# Mutating a minibinder against a DUF1667 protein

The target is a DUF1667 domain-containing protein from Bacillota, possibly one domain of it: METKEMICIVCPVGCHMQISEDKESETGYRVTGATCNRGPIYGVKELSNPTRLLTSTVKIHGGILPRIPVRTDTEIPKNKIFEVMEVINSIELNAPIKMGQILADNVLGLGVNIISSKSVSA

The starting minibinder has 84 residues: MSEREKIREMAKEIKELLSEAIEKVKDKDPDLAEFFREMAENLEDLMEDDREIFFLMAMNVKRTLFAFNKEFGERMEEIFRKYL

Backbone model:
């Protein structure tokens, strides 16, 4: 039942919205402060299916650095972060690695890859 | 101090430390500087929603800083002792 505030980024108006649960509405949420229908749609999506880009490091052998920075190449559902971090923490690499190289493909069937954020030569 | 307030203060200190790390490397390794900025944004996004994931990511930041700059890694350890 907590009311959340957010700013709609769909158009230049930048409506200040307040969003709360409303079991009687079609979406399950009540949005006030929006001047068009696109604001409520944006706000409900952010509350119901939040996503994040994820950054971390993985162990690397055969280079001068003990770990290299990695990231997801697209956003992942927030409720999958723990599982994705477990996958990332299991990765061990051998130099060389190039920036952007895919280190794990389609993690957990999410359509998301773990990629290197840095090149490391052997 | 409440658990939520501890997390906010810890996140603030970690963000400040990452900002120092960014300034130290940005001219010589802009890709690493961008990576540190992304780490700070990730941590800040998580501090209000999920305490378990926040601490997982904070441990990830500590490990990262030790790998790239031992002094900053040691400062992360001090932050952990202060809040945990």
């Amino acid at each position: 039942m907590e009311t959340k505030e957010m700013i709609c980024i769909v158009c230049p108006v930048g409506c200040h919205m307040q969003i709360s649960e409303d079991k009687e509405s079609e979406t399950g949420y009540r949005v006030t402060g929006a001047t068009c229908n696109r604001g409520p749609i944006y706000g409900v999506k952010e509350l119901s299916n939040p996503t994040r880009l994820l950054t971390s490091t993985v162990k690397i052998h055969g280079g001068i650095l003990p770990r290299i920075p990695v990231r997801t190449d697209t956003e992942i559902p927030k409720n999958k972060i723990f599982e994705v971090m477990e996958v990332i923490n299991s990765i061990e690499l051998n130099a060389p690695i190039k920036m952007g190289q895919i280190l794990a493909d389609n993690v957990l069937g999410l359509g998301v890859n773990i990629i290197s954020s840095k090149s490391v030569s052997a | 101090m409440s658990e939520r307030e501890k997390i906010r203060e810890m996140a603030k200190e970690i963000k400040e430390l990452l900002s120092e790390a960014i300034e130290k490397v940005k001219d010589k390794d802009p890709d690493l500087a961008e990576f540190f900025r992304e780490m700070a944004e990730n941590l800040e996004d998580l501090m209000e929603d999920d305490r378990e994931i926040f601490f997982l990511m904070a441990m990830n930041v500590k490990r990262t800083l030790f790998a790239f700059n031992k002094e900053f890694g040691e400062r992360m350890e001090e932050i952990f002792r202060k809040y945990l």

The site spans the target's strand residues Thr55 to Thr57 and Arg67 to Pro69, neighboring loops, and a helical face bearing Lys78, Ile81, Phe82, Met85 and Asn89. The binder meets it mainly with helices 2 and 3.

All structures and binding effects here are computed, not measured. Each design mutates the template, the best design so far, and is compared with it. Residues belong to the binder unless assigned to the target.

## Design 1

Problem: What does L56F do in helix 3?

Solution: Predicted binding is stronger, and this becomes the template. Like leucine, Phe56 packs against the target's Phe82 and Met85, but its broad ring probably covers this hydrophobic patch better.

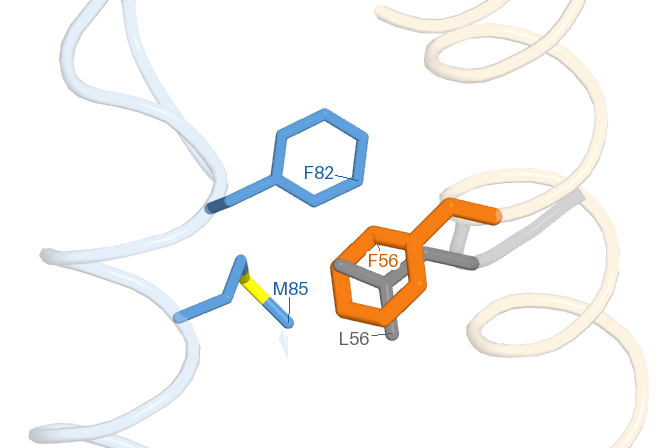
L56F beside target Phe82 and Met85, with the old side chain gray, the new one orange and target residues blue. Dashes in these pictures mark polar contacts in a single prediction; the discussion ignores those that don't recur across predictions.

## Design 2

Problem: How does L46P/E52L, spanning helices 2 and 3, fare?

Solution: Computed binding falls sharply. In the template, Leu46 touches target Arg52 and Glu52 touches target Phe82; the variant has no reliable placement. Proline may disrupt helix 2, though neither mutation is tested alone.

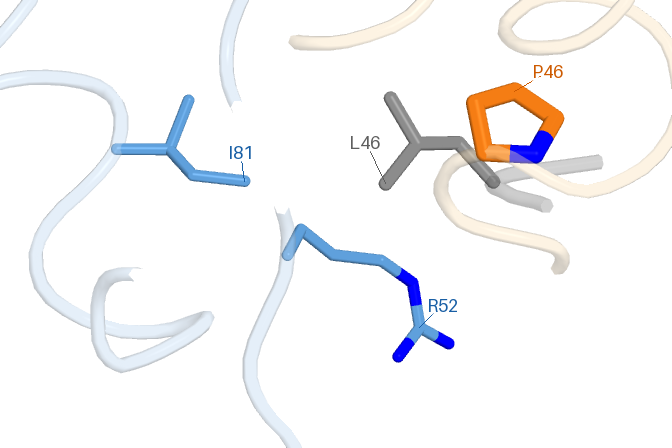
L46P with target Arg52 and Ile81.

## Design 3

Problem: What follows from N60Y in helix 3?

Solution: Predicted binding is weaker. Asn60 hydrogen-bonds to the target's Ser56 and Thr55 backbone. Tyr60 still touches target Met85 but trades those bonds for one to target Asn89, suggesting that a compact polar side chain fits better.

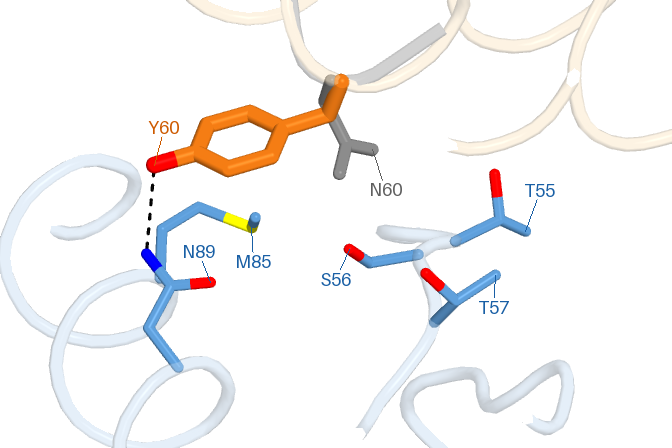
N60Y with target Thr55, Ser56, Thr57, Met85 and Asn89.

## Design 4

Problem: What happens with F56N in helix 3?

Solution: Computed binding drops steeply. Asn56 still reaches the target's Phe82 and Met85, but a small polar amide is probably a poor partner for these greasy side chains. Elsewhere, Glu38 loses its salt bridge to target Arg71.

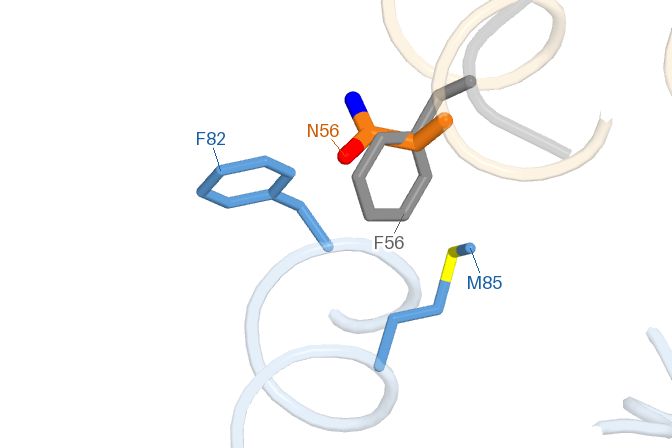
F56N with target Phe82 and Met85.

## Design 5

Problem: And F56I at the same position?

Solution: Predicted binding is much weaker. Ile56 keeps contact with target Phe82 but loses target Met85. Hydrophobicity alone seems insufficient: the short, branched side chain does not span the patch.

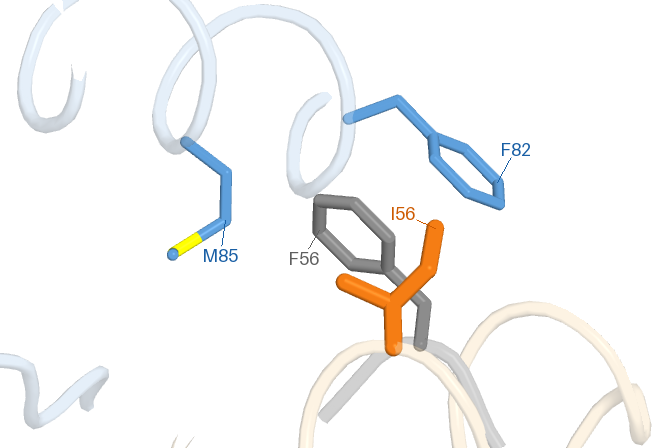
F56I with target Phe82 and Met85.

## Design 6

Problem: What does E38N/R63S do across helices 2 and 3?

Solution: Computed binding goes far down, and the binder's position becomes uncertain. In the template, Glu38 pairs with target Arg71, while Arg63 hydrogen-bonds to the target's Ser56 and Asn89. The shorter replacements may not reach those partners, but their effects cannot be separated.

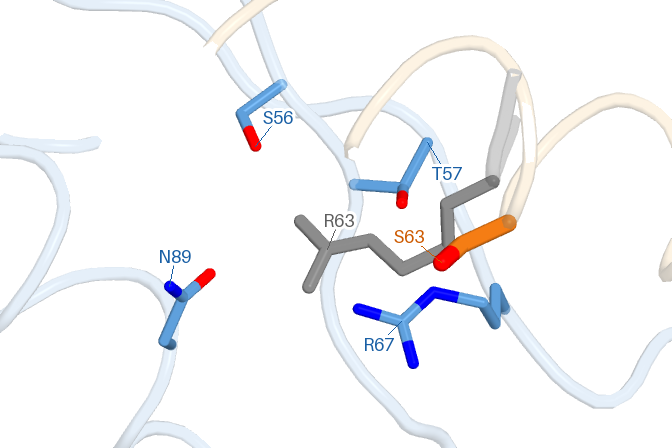
R63S with target Ser56, Thr57, Arg67 and Asn89.

## Design 7

Problem: How does helix 2 respond to E38W/D45N?

Solution: Predicted binding weakens greatly, leaving no trustworthy complex. Glu38 had contacted the target's Thr55 and Arg71, while Asp45 only grazed target Arg52. Removing two negative charges near arginines could hurt, as could tryptophan's bulk.

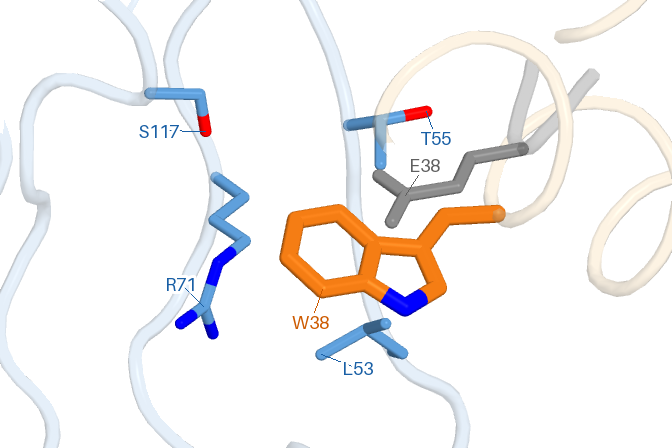
E38W with target Leu53, Thr55, Arg71 and Ser117.

## Design 8

Problem: What is the effect of N42K in helix 2?

Solution: Computed binding plunges, and the binder cannot be placed with confidence. Asn42 hydrogen-bonds to target Thr55. Lysine cannot accept hydrogen bonds as an amide can, and its positive charge may be unwelcome at this arginine-rich site.

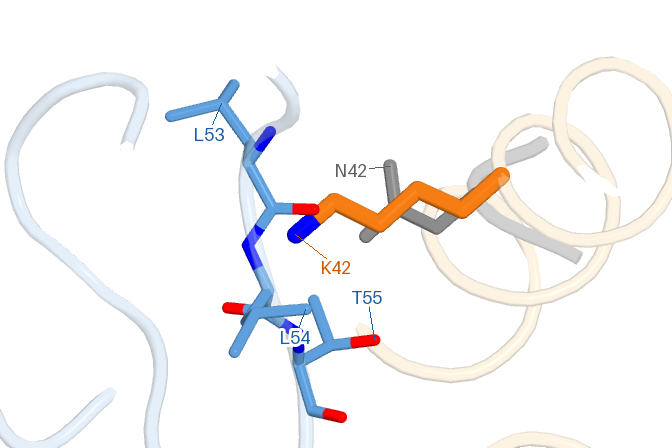
N42K, laid onto the earlier design's pose, with target Leu53, Leu54 and Thr55.

## Design 9

Problem: What comes of A67P in helix 3?

Solution: Predicted binding is far weaker. Ala67 rests against target Arg67, whereas Pro67 meets target Pro66, and neighboring Phe68 leaves target Leu65. Lacking a backbone NH, proline probably distorts this end of the helix.

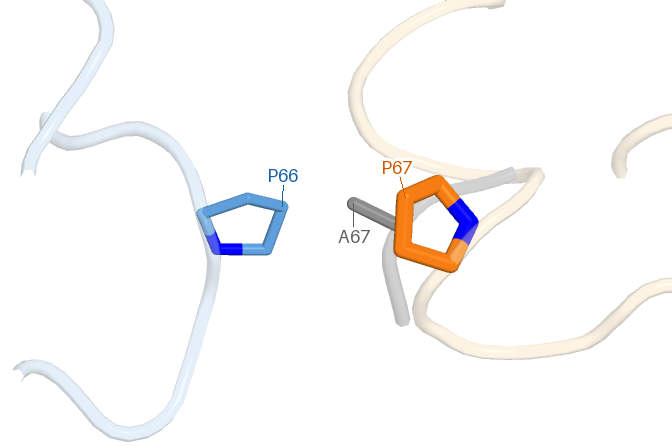
A67P beside target Pro66, with the old binder laid onto the new pose.

## Design 10

Problem: How does N42Q/T64D, in helices 2 and 3, compare?

Solution: Computed binding goes up, and both mutations enter the template. Gln42 preserves Asn42's hydrogen bonding to target Thr55, using that residue's backbone. Asp64 keeps threonine's packing against target Thr57, adding a hydrogen bond to it and a salt bridge to target Arg67. These gains may outweigh Asn60's lost bonds to the target strand, though neither mutation can take sole credit.

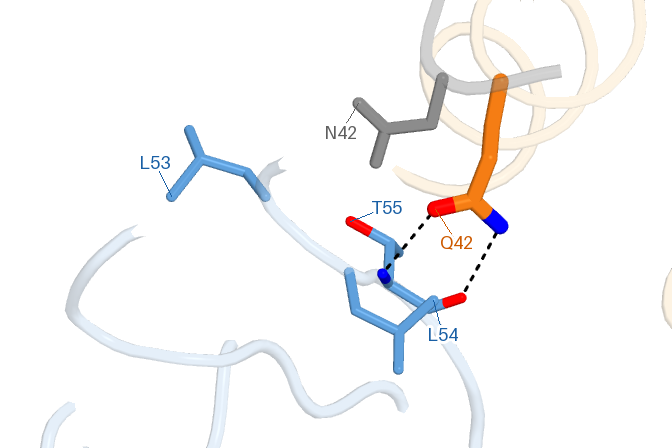
N42Q with target Leu53, Leu54 and Thr55.

## Design 11

Problem: What does L32W/F35A do in helix 2?

Solution: Predicted binding is stronger, so the pair is carried forward. Leu32 has no consistent target contact, but Trp32 packs against the target's Thr57, Leu65, Arg67, Ile68, Pro69 and Lys118. Phe35 covered target residues 55 to 57 and Pro69; Ala35 keeps only Pro69. Alanine plausibly makes room for the large indole one turn away, so the two may work together.

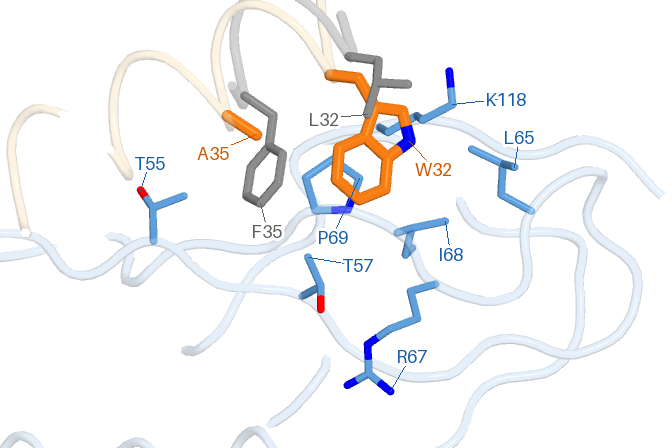
L32W/F35A with target Thr55, Thr57, Leu65, Arg67, Ile68, Pro69 and Lys118.

## Design 12

Problem: How does I53W/F56I fare in helix 3?

Solution: Computed binding goes down. Ile53 and Phe56 together cover the target's Ile81, Phe82 and Met85, while their replacements reach only Phe82. Extra bulk at 53 apparently does not make up for the missing ring at 56.

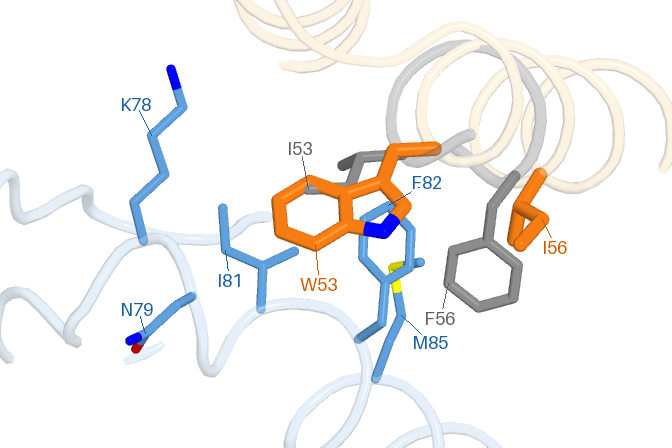
I53W/F56I with target Lys78, Asn79, Ile81, Phe82 and Met85.

## Design 13

Problem: What follows from E38Y/D45Q in helix 2?

Solution: Predicted binding weakens. Tyr38 still packs on target Thr55 but loses the hydrogen bond to it and the salt bridge to target Arg71. Neutral Gln45 gives up Asp45's salt bridges to the target's Arg52 and Lys78. Either change could contribute.

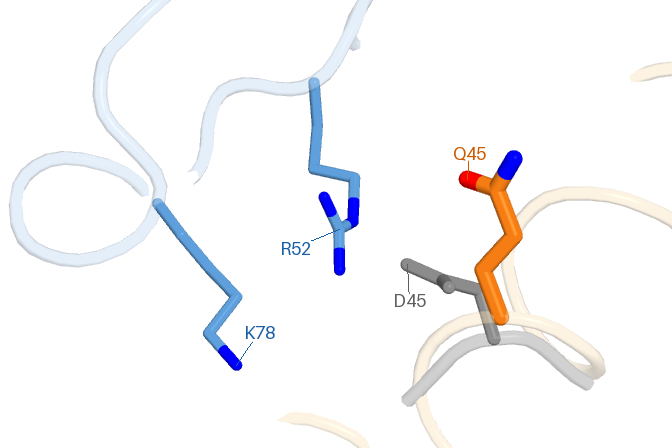
D45Q with target Arg52 and Lys78.

## Design 14

Problem: What about E38Q alone in helix 2?

Solution: Computed binding is essentially unchanged, and the template stays. Gln38 loses the salt bridge to target Arg71 but retains both packing and hydrogen bonding with target Thr55. The charge here therefore looks dispensable.

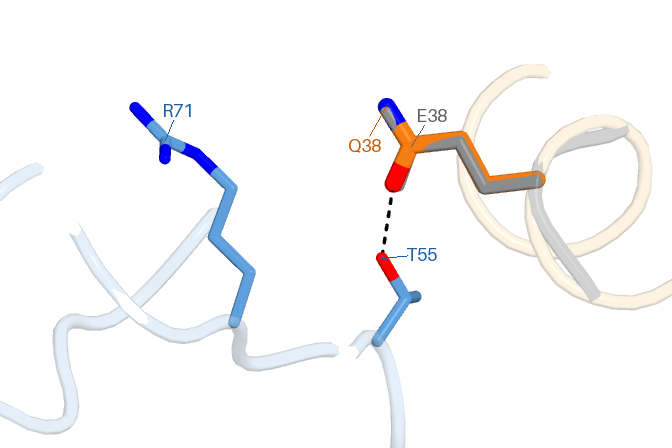
E38Q with target Thr55 and Arg71.

## Design 15

Problem: How does helix 2 take E38D/L46M?

Solution: Predicted binding holds about level, so neither mutation is adopted. Asp38 also keeps the target Thr55 contacts without bridging to target Arg71. Met46 packs against target Ile81, which leucine only brushed, but Met57 loses that same partner, perhaps cancelling any gain.

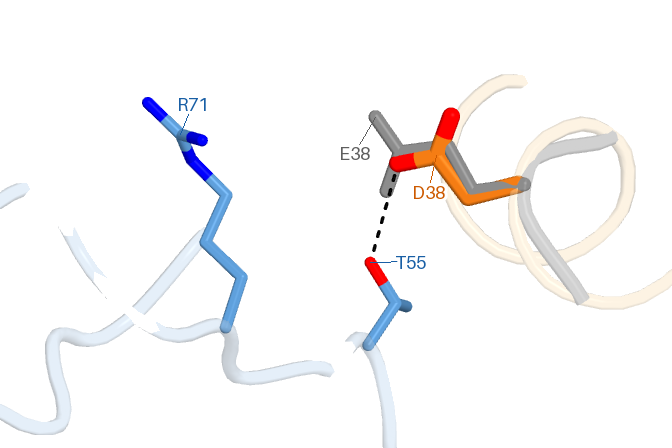
E38D with target Thr55 and Arg71.

## Design 16

Problem: What does D45L/F56L do across helices 2 and 3?

Solution: Computed binding declines. Leu45 cannot form aspartate's salt bridges to the target's Arg52 and Lys78. Leu56 still touches the target's Phe82 and Met85, but this reverses the favorable mutation of design 1. Both changes may carry a cost.

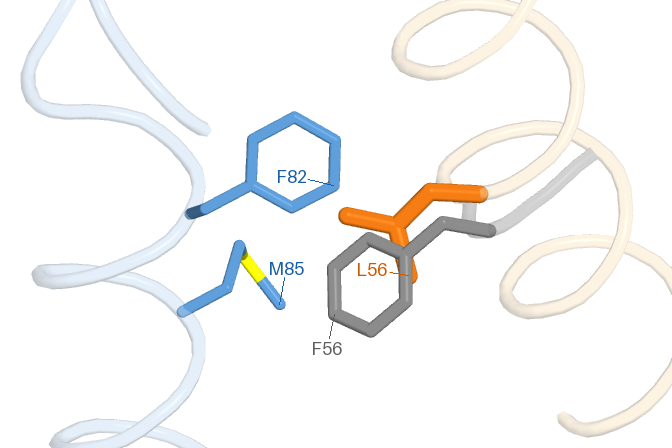
F56L with target Phe82 and Met85.

## Design 17

Problem: What happens with A67F in helix 3?

Solution: Predicted binding is weaker. Phe67 keeps alanine's contact with target Arg67 and adds target Pro66, yet Met57 loses target Ile81 and Asn60 loses the target's Met85 and Asn89. The ring may nudge helix 3 away from the target's helical face.

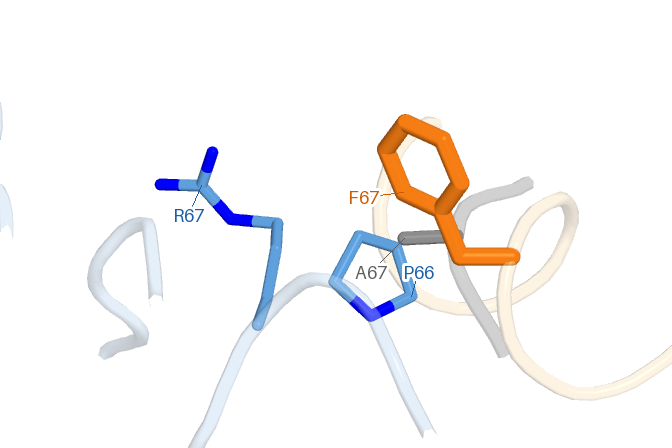
A67F with target Pro66 and Arg67.

## Design 18

Problem: How does R63M/A67N fare in helix 3?

Solution: Computed binding goes down. Met63 removes a positive charge near target Arg67, but also Arg63's hydrogen bonds to the target's Thr57 and Asn89. Asn67 touches target Pro66 instead of target Arg67. The lost bonds may matter, though enlarging Ala67 is another candidate.

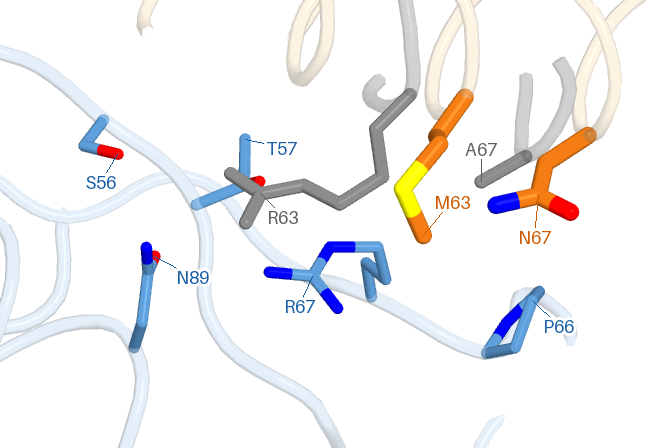
R63M/A67N with target Ser56, Thr57, Pro66, Arg67 and Asn89.

## Design 19

Problem: What comes of F56W/F68Y in helix 3?

Solution: Predicted binding is about the same, and the template is retained. Trp56 covers the target's Phe82 and Met85 as phenylalanine does, suggesting that either aromatic fits. Tyr68 packs against target Leu65, which Phe68 only skims, without an evident net benefit.

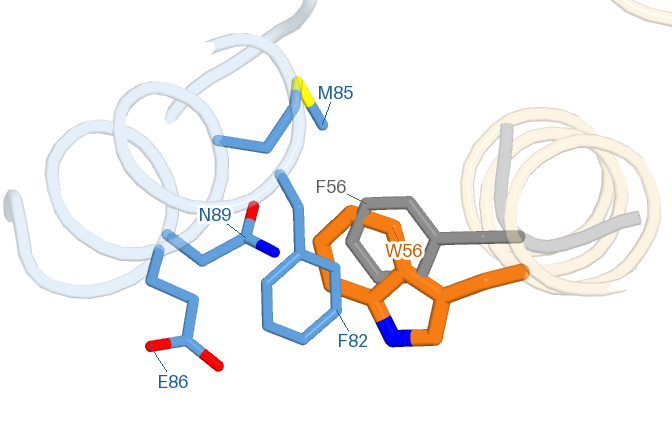
F56W with target Phe82, Met85, Glu86 and Asn89.

## The resulting binder

Design 11 is the best overall, carrying L32W/F35A/N42Q/L56F/T64D. Its interface is modelled with confidence, and its predicted binding is much stronger than the starting design's.

Its sequence is: MSEREKIREMAKEIKELLSEAIEKVKDKDPDWAEAFREMAEQLEDLMEDDREIFFFMAMNVKRDLFAFNKEFGERMEEIFRKYL

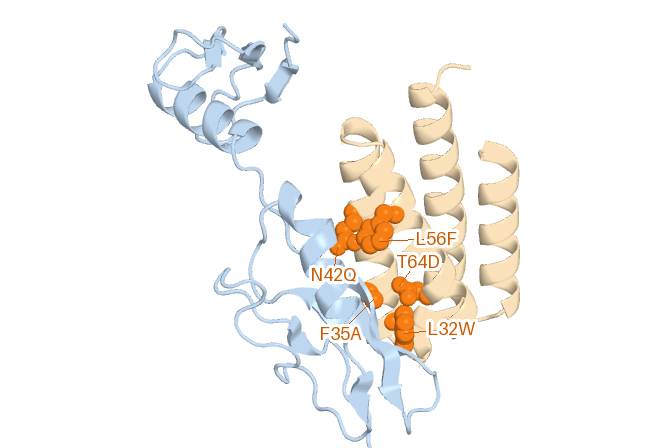
The final complex, with the target pale blue, the binder pale orange and side chains that differ from the start as orange spheres.

## What this target wants

The predictions favor two aromatic anchors. One is at position 56, over the target's Phe82 and Met85, with hydrophobic Ile53 and Met57 alongside. The other is Trp32, paired with a small Ala35, against the target's Leu65 to Pro69 stretch.

Around these, they favor polar partners: Gln42 and a hydrogen-bonding residue at 38, charged or not, for target Thr55, and Asn60 and Arg63 near target Asn89. Acidic residues suit the target's basic ones, with Asp64 facing its Arg67 and Asp45 facing its Arg52 and Lys78. Several of these preferences rest on paired mutations and are less certain.

The predictions argue against proline in the interface helices, lysine at 42, tyrosine at 60, smaller nonaromatic residues at 56, and replacing Ala67 with something bulky.